# A helical minibinder on an acidic ferredoxin surface

The surface this binder covered was a patchwork of strands and loops, rich in aspartate and glutamate, with some arginines and uncharged side chains among them. It belonged to our target, the ferredoxin subunit of nitrite reductase and ring-hydroxylating dioxygenase from Halobacteria.

Target sequence: MAVRHRLTSVETVLEDGSWLFTVRDGRGDEEEVILVPCHDDDREPVEAWINRCTHEDQRLHREDVGAVIRDGEIVCPKHGSMFETCSGYCDNGEAADTTLVDVEIAVEDGAVYLTDDDVSFLREGGTSDDDGDEGPSSSSHIQF

Starting minibinder, 76 residues: MSREERERRRAELLMRVMKLAEYLMKLARLIVRAYAAYRADPGNSRRRRYLRRLIRRYGKEYRRWRRLLRKWLASP

Here is the predicted structure of the unmutated complex.
Amino acid sequence: MAVRHRLTSVETVLEDGSWLFTVRDGRGDEEEVILVPCHDDDREPVEAWINRCTHEDQRLHREDVGAVIRDGEIVCPKHGSMFETCSGYCDNGEAADTTLVDVEIAVEDGAVYLTDDDVSFLREGGTSDDDGDEGPSSSSHIQF
Amino acid sequence: MSREERERRRAELLMRVMKLAEYLMKLARLIVRAYAAYRADPGNSRRRRYLRRLIRRYGKEYRRWRRLLRKWLASP
Repeated sequence: MAVRHRLTSVETVLEDGSWLFTVRDGRGDEEEVILVPCHDDDREPVEAWINRCTHEDQRLHREDVGAVIRDGEIVCPKHGSMFETCSGYCDNGEAADTTLVDVEIAVEDGAVYLTDDDVSFLREGGTSDDDGDEGPSSSSHIQF
Repeated sequence: MSREERERRRAELLMRVMKLAEYLMKLARLIVRAYAAYRADPGNSRRRRYLRRLIRRYGKEYRRWRRLLRKWLASP
């Protein structure tokens, strides 16, 4: 069954630089997702990525600061690895040769919709929990 | 449109096709590594989910590459 939820406008994502929301996965766990602009003419103008650097699970979009994006790259604040906004790929630093985990979205008539069948929309903004000391499983090993 | 303009647009389109091909090669390498990690611990739902999402992304990007390639092949 396809799930479709309107998140925000393309204009909002472009103005804000990154836009944070929270989803719930099939196991009931909360996961933060960011929308970022993609300026590639061959792609949708927005991409969605799990809000975690692949090296040490560092948040890319931090509350009240947003994500640092320079020249189409999302900069991890901890060690400076850079992930392309359009592809999620990183070729430098501690997260080299990894990619961010994508979340399926669609863009229609200037609006961004969540279309990923594996998750459901919970809220705009981040998780209400401090998952820094609540994570019994680690995702820092995404670098396979 | 002039001949020179058509040739420039065609060359630009081919460059975009080739950049996407390079990205697909990077994704394929990541998929092979993720598959190896999955096989080493097949009960690991995180590794299985990661592998599945990479394969899904590859399929999406491959279809984009095919569309761009067809456009280039059809260009005058």

Nothing here was measured in an experiment; both the structures and the effects on binding were computational predictions. Each design was made from the best design so far and compared with it, and mutations were carried forward only when the design came out ahead.

## The loops around target Asp97 and Arg43

We begin with Arg33→Leu in the binder's first helix and Arg52→Glu in its second. Together they scored about level with the start. Arg33 had hydrogen-bonded to the backbone of target Asp97, and binder Arg52 had formed a salt bridge with target Asp118. Neither replacement found a lasting partner, though a new bridge from binder Lys60 to target Glu104 may have compensated.

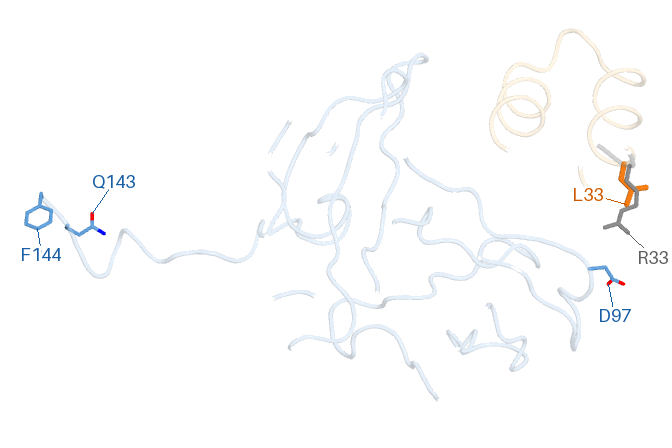
Arg33→Leu, with the old side chain in gray, the new one in orange, and target Asp97, Gln143 and Phe144 in blue. Dashes in these pictures mark polar contacts in a single prediction; a bond that most other predictions lack is treated as absent in the text.

Arg33→Pro, paired with Arg64→Val in the second helix, came out behind in the prediction. Val64 still lay against target Arg43, but the hydrogen bonds to the target backbone at Asp42 and Asp97 were gone. The binder shifted, and its Leu30 lifted off target Tyr89, Thr98 and Thr99. Proline can distort a helix, although either mutation could have been responsible.

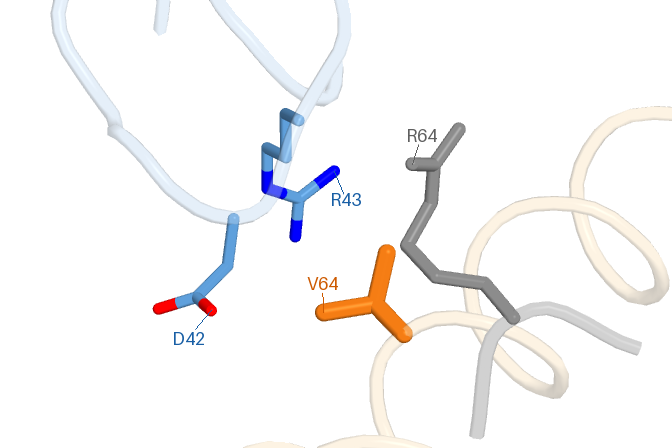
Arg64→Val beside target Asp42 and Arg43.

Arg64→Asn, on its own, was a predicted loss. Arginine had reached the backbone of target Asp42 and rested along target Arg43, whereas the shorter asparagine only grazed Arg43. Those contacts were apparently worth the price of placing positive charges close together.

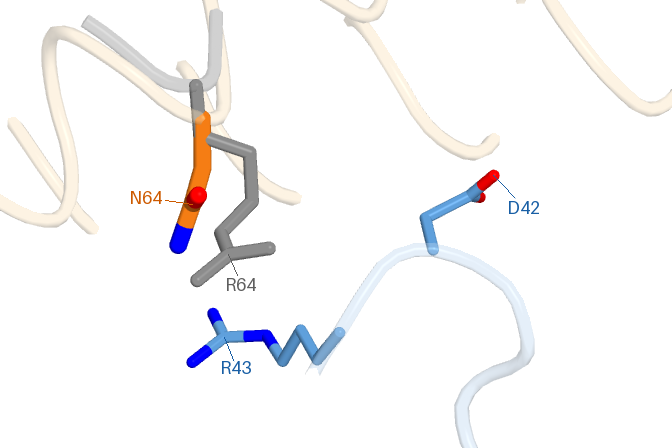
Arg64→Asn with target Asp42 and Arg43.

Next came Arg47→Met and Glu61→Asp, both in the second helix, and the design scored far below the start. Arg47 had made no sustained contact, while Glu61 had formed a salt bridge with target Arg43. A shorter acid might struggle to span that gap, but this binder could not be placed reliably, so the cause remained open.

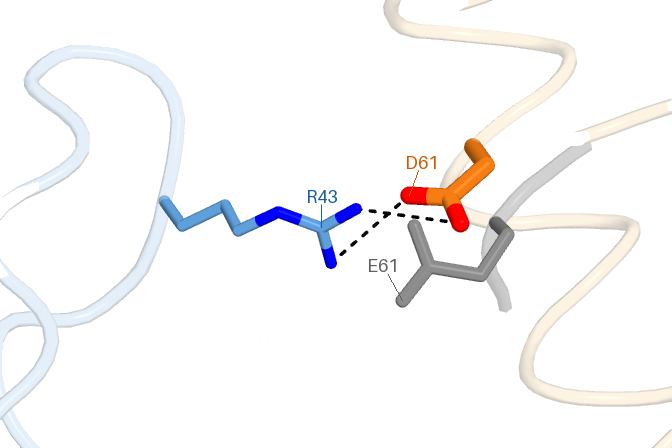
Glu61→Asp near target Arg43.

## The acidic cluster and the target Tyr89 patch

The second-helix pair Arg49→Phe and Arg56→Lys came out ahead in the prediction. Arg49 had sat near the like charge of target Arg27; phenylalanine removed that charge and brushed target Val101. Lys56 gave up arginine's salt bridges to target Asp102, Glu104 and Asp116, while binder Arg53 gained a bridge to Asp102. Relief of repulsion was a plausible explanation, though this design alone could not separate the mutations. Both were carried forward.

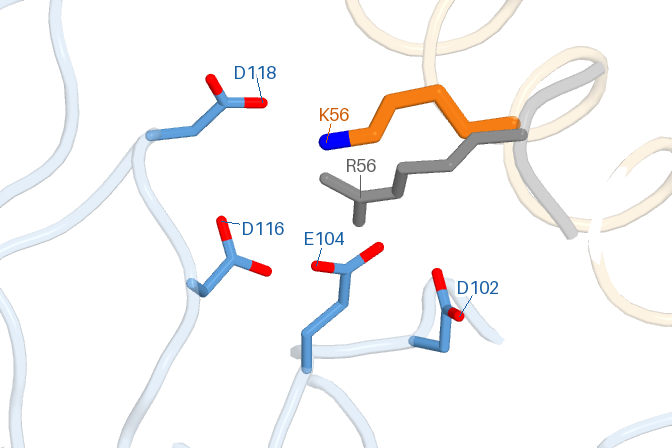
Arg56→Lys among target Asp102, Glu104, Asp116 and Asp118.

The reversal Lys56→Arg left the prediction essentially unchanged. Arginine recovered its bridges to the acidic cluster, and binder Arg53 lost its own to target Asp102, as though the two competed for it. Since either residue served at position 56, the earlier gain probably came from Phe49. Lys56 stayed.

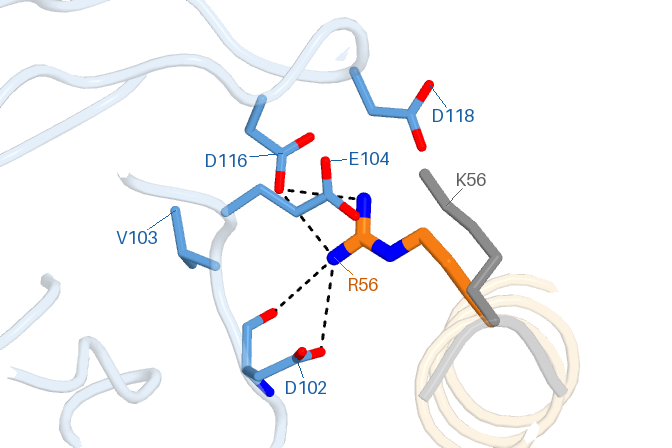
Lys56→Arg facing target Asp102, Glu104, Asp116 and Asp118.

In the first helix, Leu30→Ile was predicted to stabilize the complex. Leucine had nestled against target Tyr89, Thr98 and Thr99, and isoleucine extended that contact to Asp97. Binder Arg29 and Arg33 now formed salt bridges with target Asp97, as did binder Arg46 with target Glu31. Isoleucine branches closer to the backbone, which may have seated the helix more snugly. This became the best design so far.

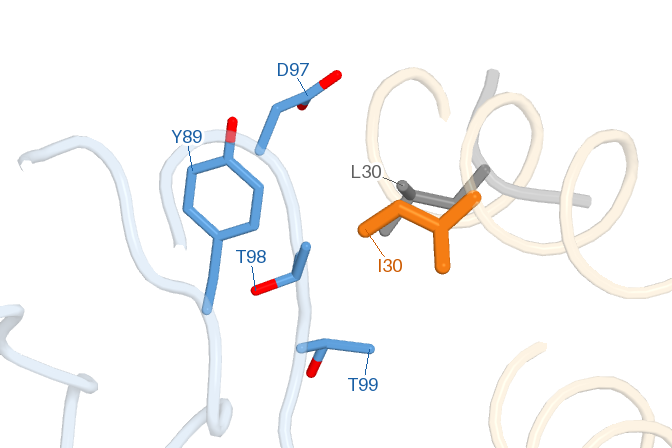
Leu30→Ile against target Tyr89, Asp97, Thr98 and Thr99.

## Around target Trp49 and Asp102

Arg57→Lys, in the second helix, was computed to be unfavorable. Consider what arginine had been doing: it bridged target Glu47 and Asp102, leaned on target Trp49, and hydrogen-bonded to the backbone of target Cys86. Lysine kept only the tryptophan contact. Charge alone seemed insufficient, probably because arginine's flat guanidinium group can donate hydrogen bonds across a wider span.

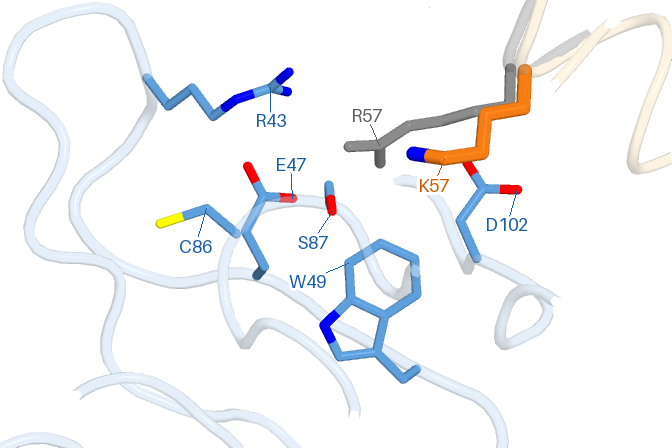
Arg57→Lys amid target Glu47, Trp49, Cys86 and Asp102.

Combining Arg46→Tyr and Arg57→Gln in the same helix produced a large predicted loss. Neutral Gln57 merely rested against target Asp102, without arginine's salt bridges. Tyr46 exchanged the bridge to target Glu31 for contact with target Arg27 and His141, and the first helix lost its bridges to target Asp97. Stripping positive charge from such an acidic interface was the likely problem, with each mutation's share unknown.

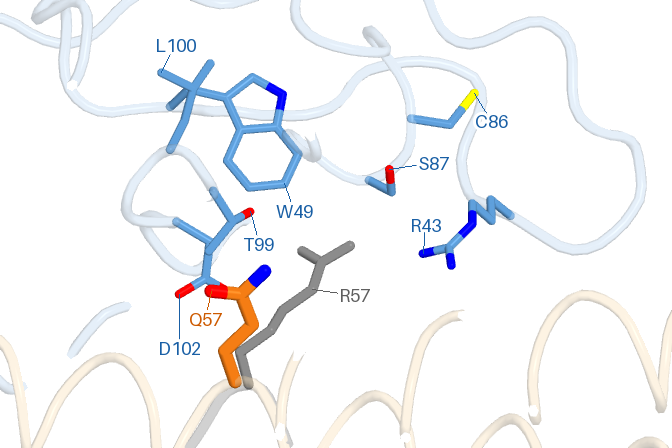
Arg57→Gln with target Trp49, Cys86, Asp102 and their neighbors.

Lys56→Arg was then tried with Ile30 present, and it roughly tied with the best design so far. Lysine had bridged target Asp118; arginine also reached Asp102, Glu104 and Asp116, while binder Arg53 again lost its bridge to Asp102. Notice that extra salt bridges did not guarantee a predicted gain. Lys56 was retained.

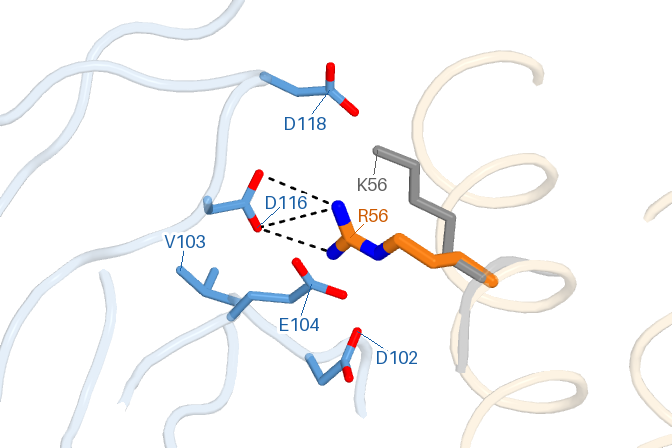
Lys56→Arg alongside target Asp102, Glu104, Asp116 and Asp118.

## The face of the binder's first helix

Leu27→Lys in the first helix, with Arg52→Phe in the second, came out far behind in the prediction. Leucine had only skimmed target Thr99, whereas lysine hydrogen-bonded to it and to the backbone of target Ser87. But binder Tyr23 lost its own bond to Ser87, Phe52 could not bridge target Asp118, and binder Phe49 left target Asp25 and Val119, where it lay in the best design so far. The new bonds may have come at the expense of more useful contacts.

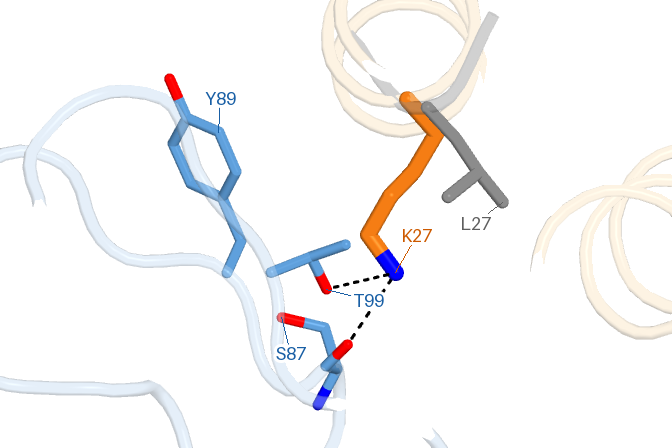
Leu27→Lys near target Ser87, Tyr89 and Thr99.

A design with Lys26→Val in the first helix and Lys60→Tyr in the second scored below the best design so far. Lys26 had lain against target Tyr89, but Val26 met target Asp97 and Thr98 as the binder adopted a different orientation. Tyr60 lost lysine's faint contact with target Asp102. With the whole binder repositioned, neither mutation could be singled out.

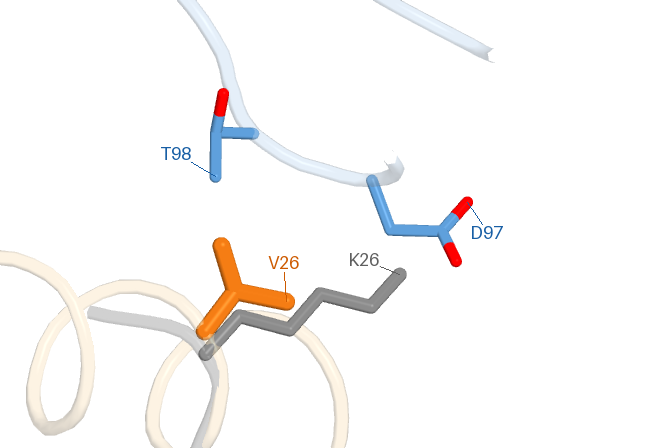
Lys26→Val by target Asp97 and Thr98, with the old binder superimposed on the new pose.

Ile30→Lys, together with Ser45→Tyr in the second helix, was computed to be strongly unfavorable. Ile30 had covered the target Tyr89 patch, and Ser45 had sat against target Arg27. Burying a charge or crowding the space of a small residue could each be costly, but no trustworthy arrangement emerged to check either idea.

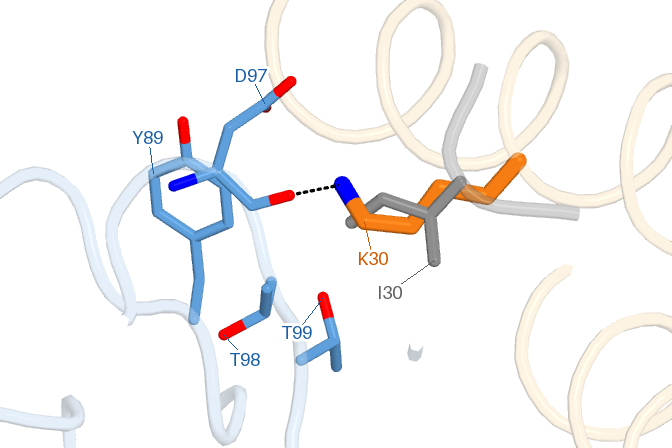
Ile30→Lys with target Tyr89, Asp97, Thr98 and Thr99.

## The flanks near target Arg27 and Asp42

In the second helix, Arg46→Gly and Phe49→Arg were predicted to destabilize the complex. Glycine, which tends to loosen helices, gave up the bridge to target Glu31. Arg49 gained a bridge to target Asp25, but sacrificed the ring's packing and returned a positive charge to the vicinity of target Arg27. Bridges to target Asp97 and Asp102 also dropped away. This fitted a preference for phenylalanine at position 49, without isolating it.

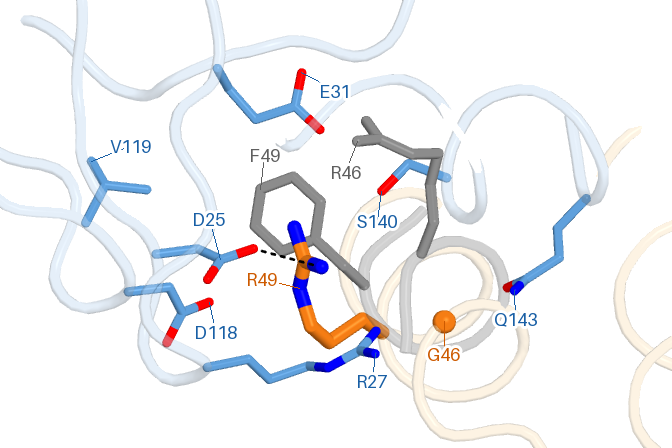
Phe49→Arg and Arg46→Gly near target Asp25, Arg27, Glu31 and Val119.

Leu20→Val in the first helix, combined with Arg57→Lys, gave a predicted loss. Valine dropped a marginal contact with target Arg43. Lys57 touched target Asp102 and remained near the positive Arg43, but lacked arginine's salt bridges and backbone hydrogen bond. Binder Phe49 also lost its packing. Because Arg57→Lys had been unfavorable alone, it was the likelier cause.

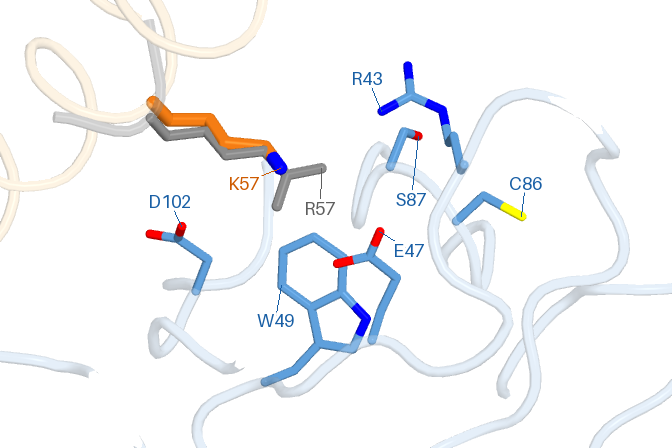
Arg57→Lys among target Arg43, Glu47, Trp49 and Asp102.

With Arg29→Asn in the first helix and Arg64→Asn in the second, the design came out behind in the prediction. Asn29 no longer reached target Asp97, and binder Arg33 lost its bridge there too. Asn64 hardly met target Asp42. Binder Arg67 took over the backbone hydrogen bond, as it had with Arg64→Asn alone, but this apparently did not make up the difference.

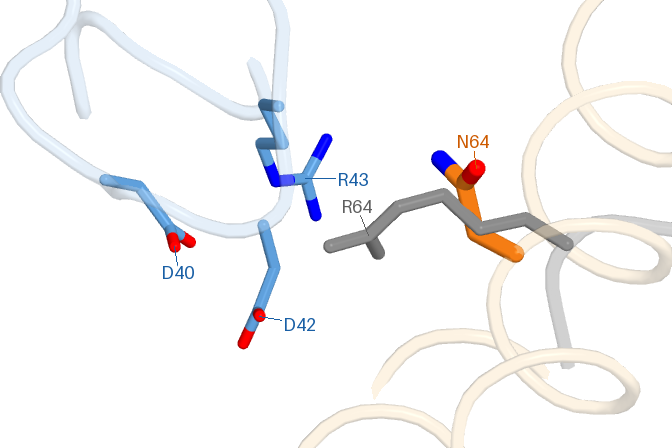
Arg64→Asn beside target Asp40, Asp42 and Arg43.

## The whole interface

The best design overall carried Leu30→Ile, Arg49→Phe and Arg56→Lys. It scored far above the start in the prediction, and its interface was modelled with confidence.

Final sequence: MSREERERRRAELLMRVMKLAEYLMKLARIIVRAYAAYRADPGNSRRRFYLRRLIKRYGKEYRRWRRLLRKWLASP

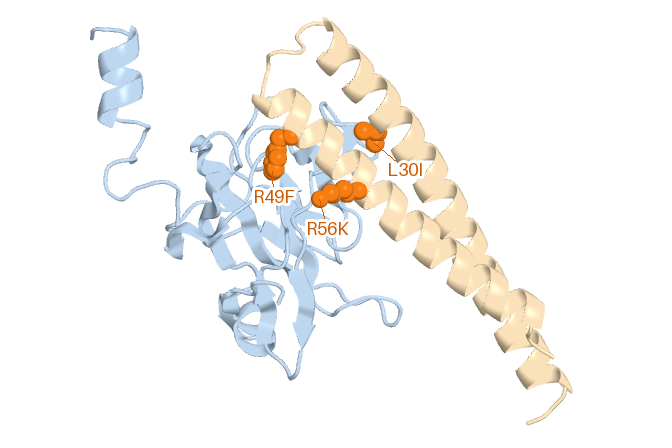
The final complex, with the target in pale blue, the binder in pale orange, and side chains that differ from the start as orange spheres.

So what did this target want? On the binder's first helix, the predictions favored a branched hydrophobic residue at position 30, with isoleucine ahead of leucine against the target Tyr89 patch. Around it, Tyr23 bonded to target Ser87, Lys26 lay on target Tyr89, and Arg29 and Arg33 paired with target Asp97.

On the second helix, they favored arginine at position 57, where even lysine fell short, and at position 64, where it reached the target backbone. Phenylalanine appeared preferable to arginine at position 49, while position 56 accepted lysine or arginine. Binder Arg46, Arg52 and Arg53 met target acids, and Glu61 complemented target Arg43, although none of these was tested alone.

The predictions argued against shortening Arg57 or Arg64 and, less certainly because the mutations came in pairs, against proline at position 33, a shorter acid at 61, and positive charge at 27, 30 or 49. Even on this acidic surface, they favored basic side chains in particular places, with hydrophobic packing preserved between them.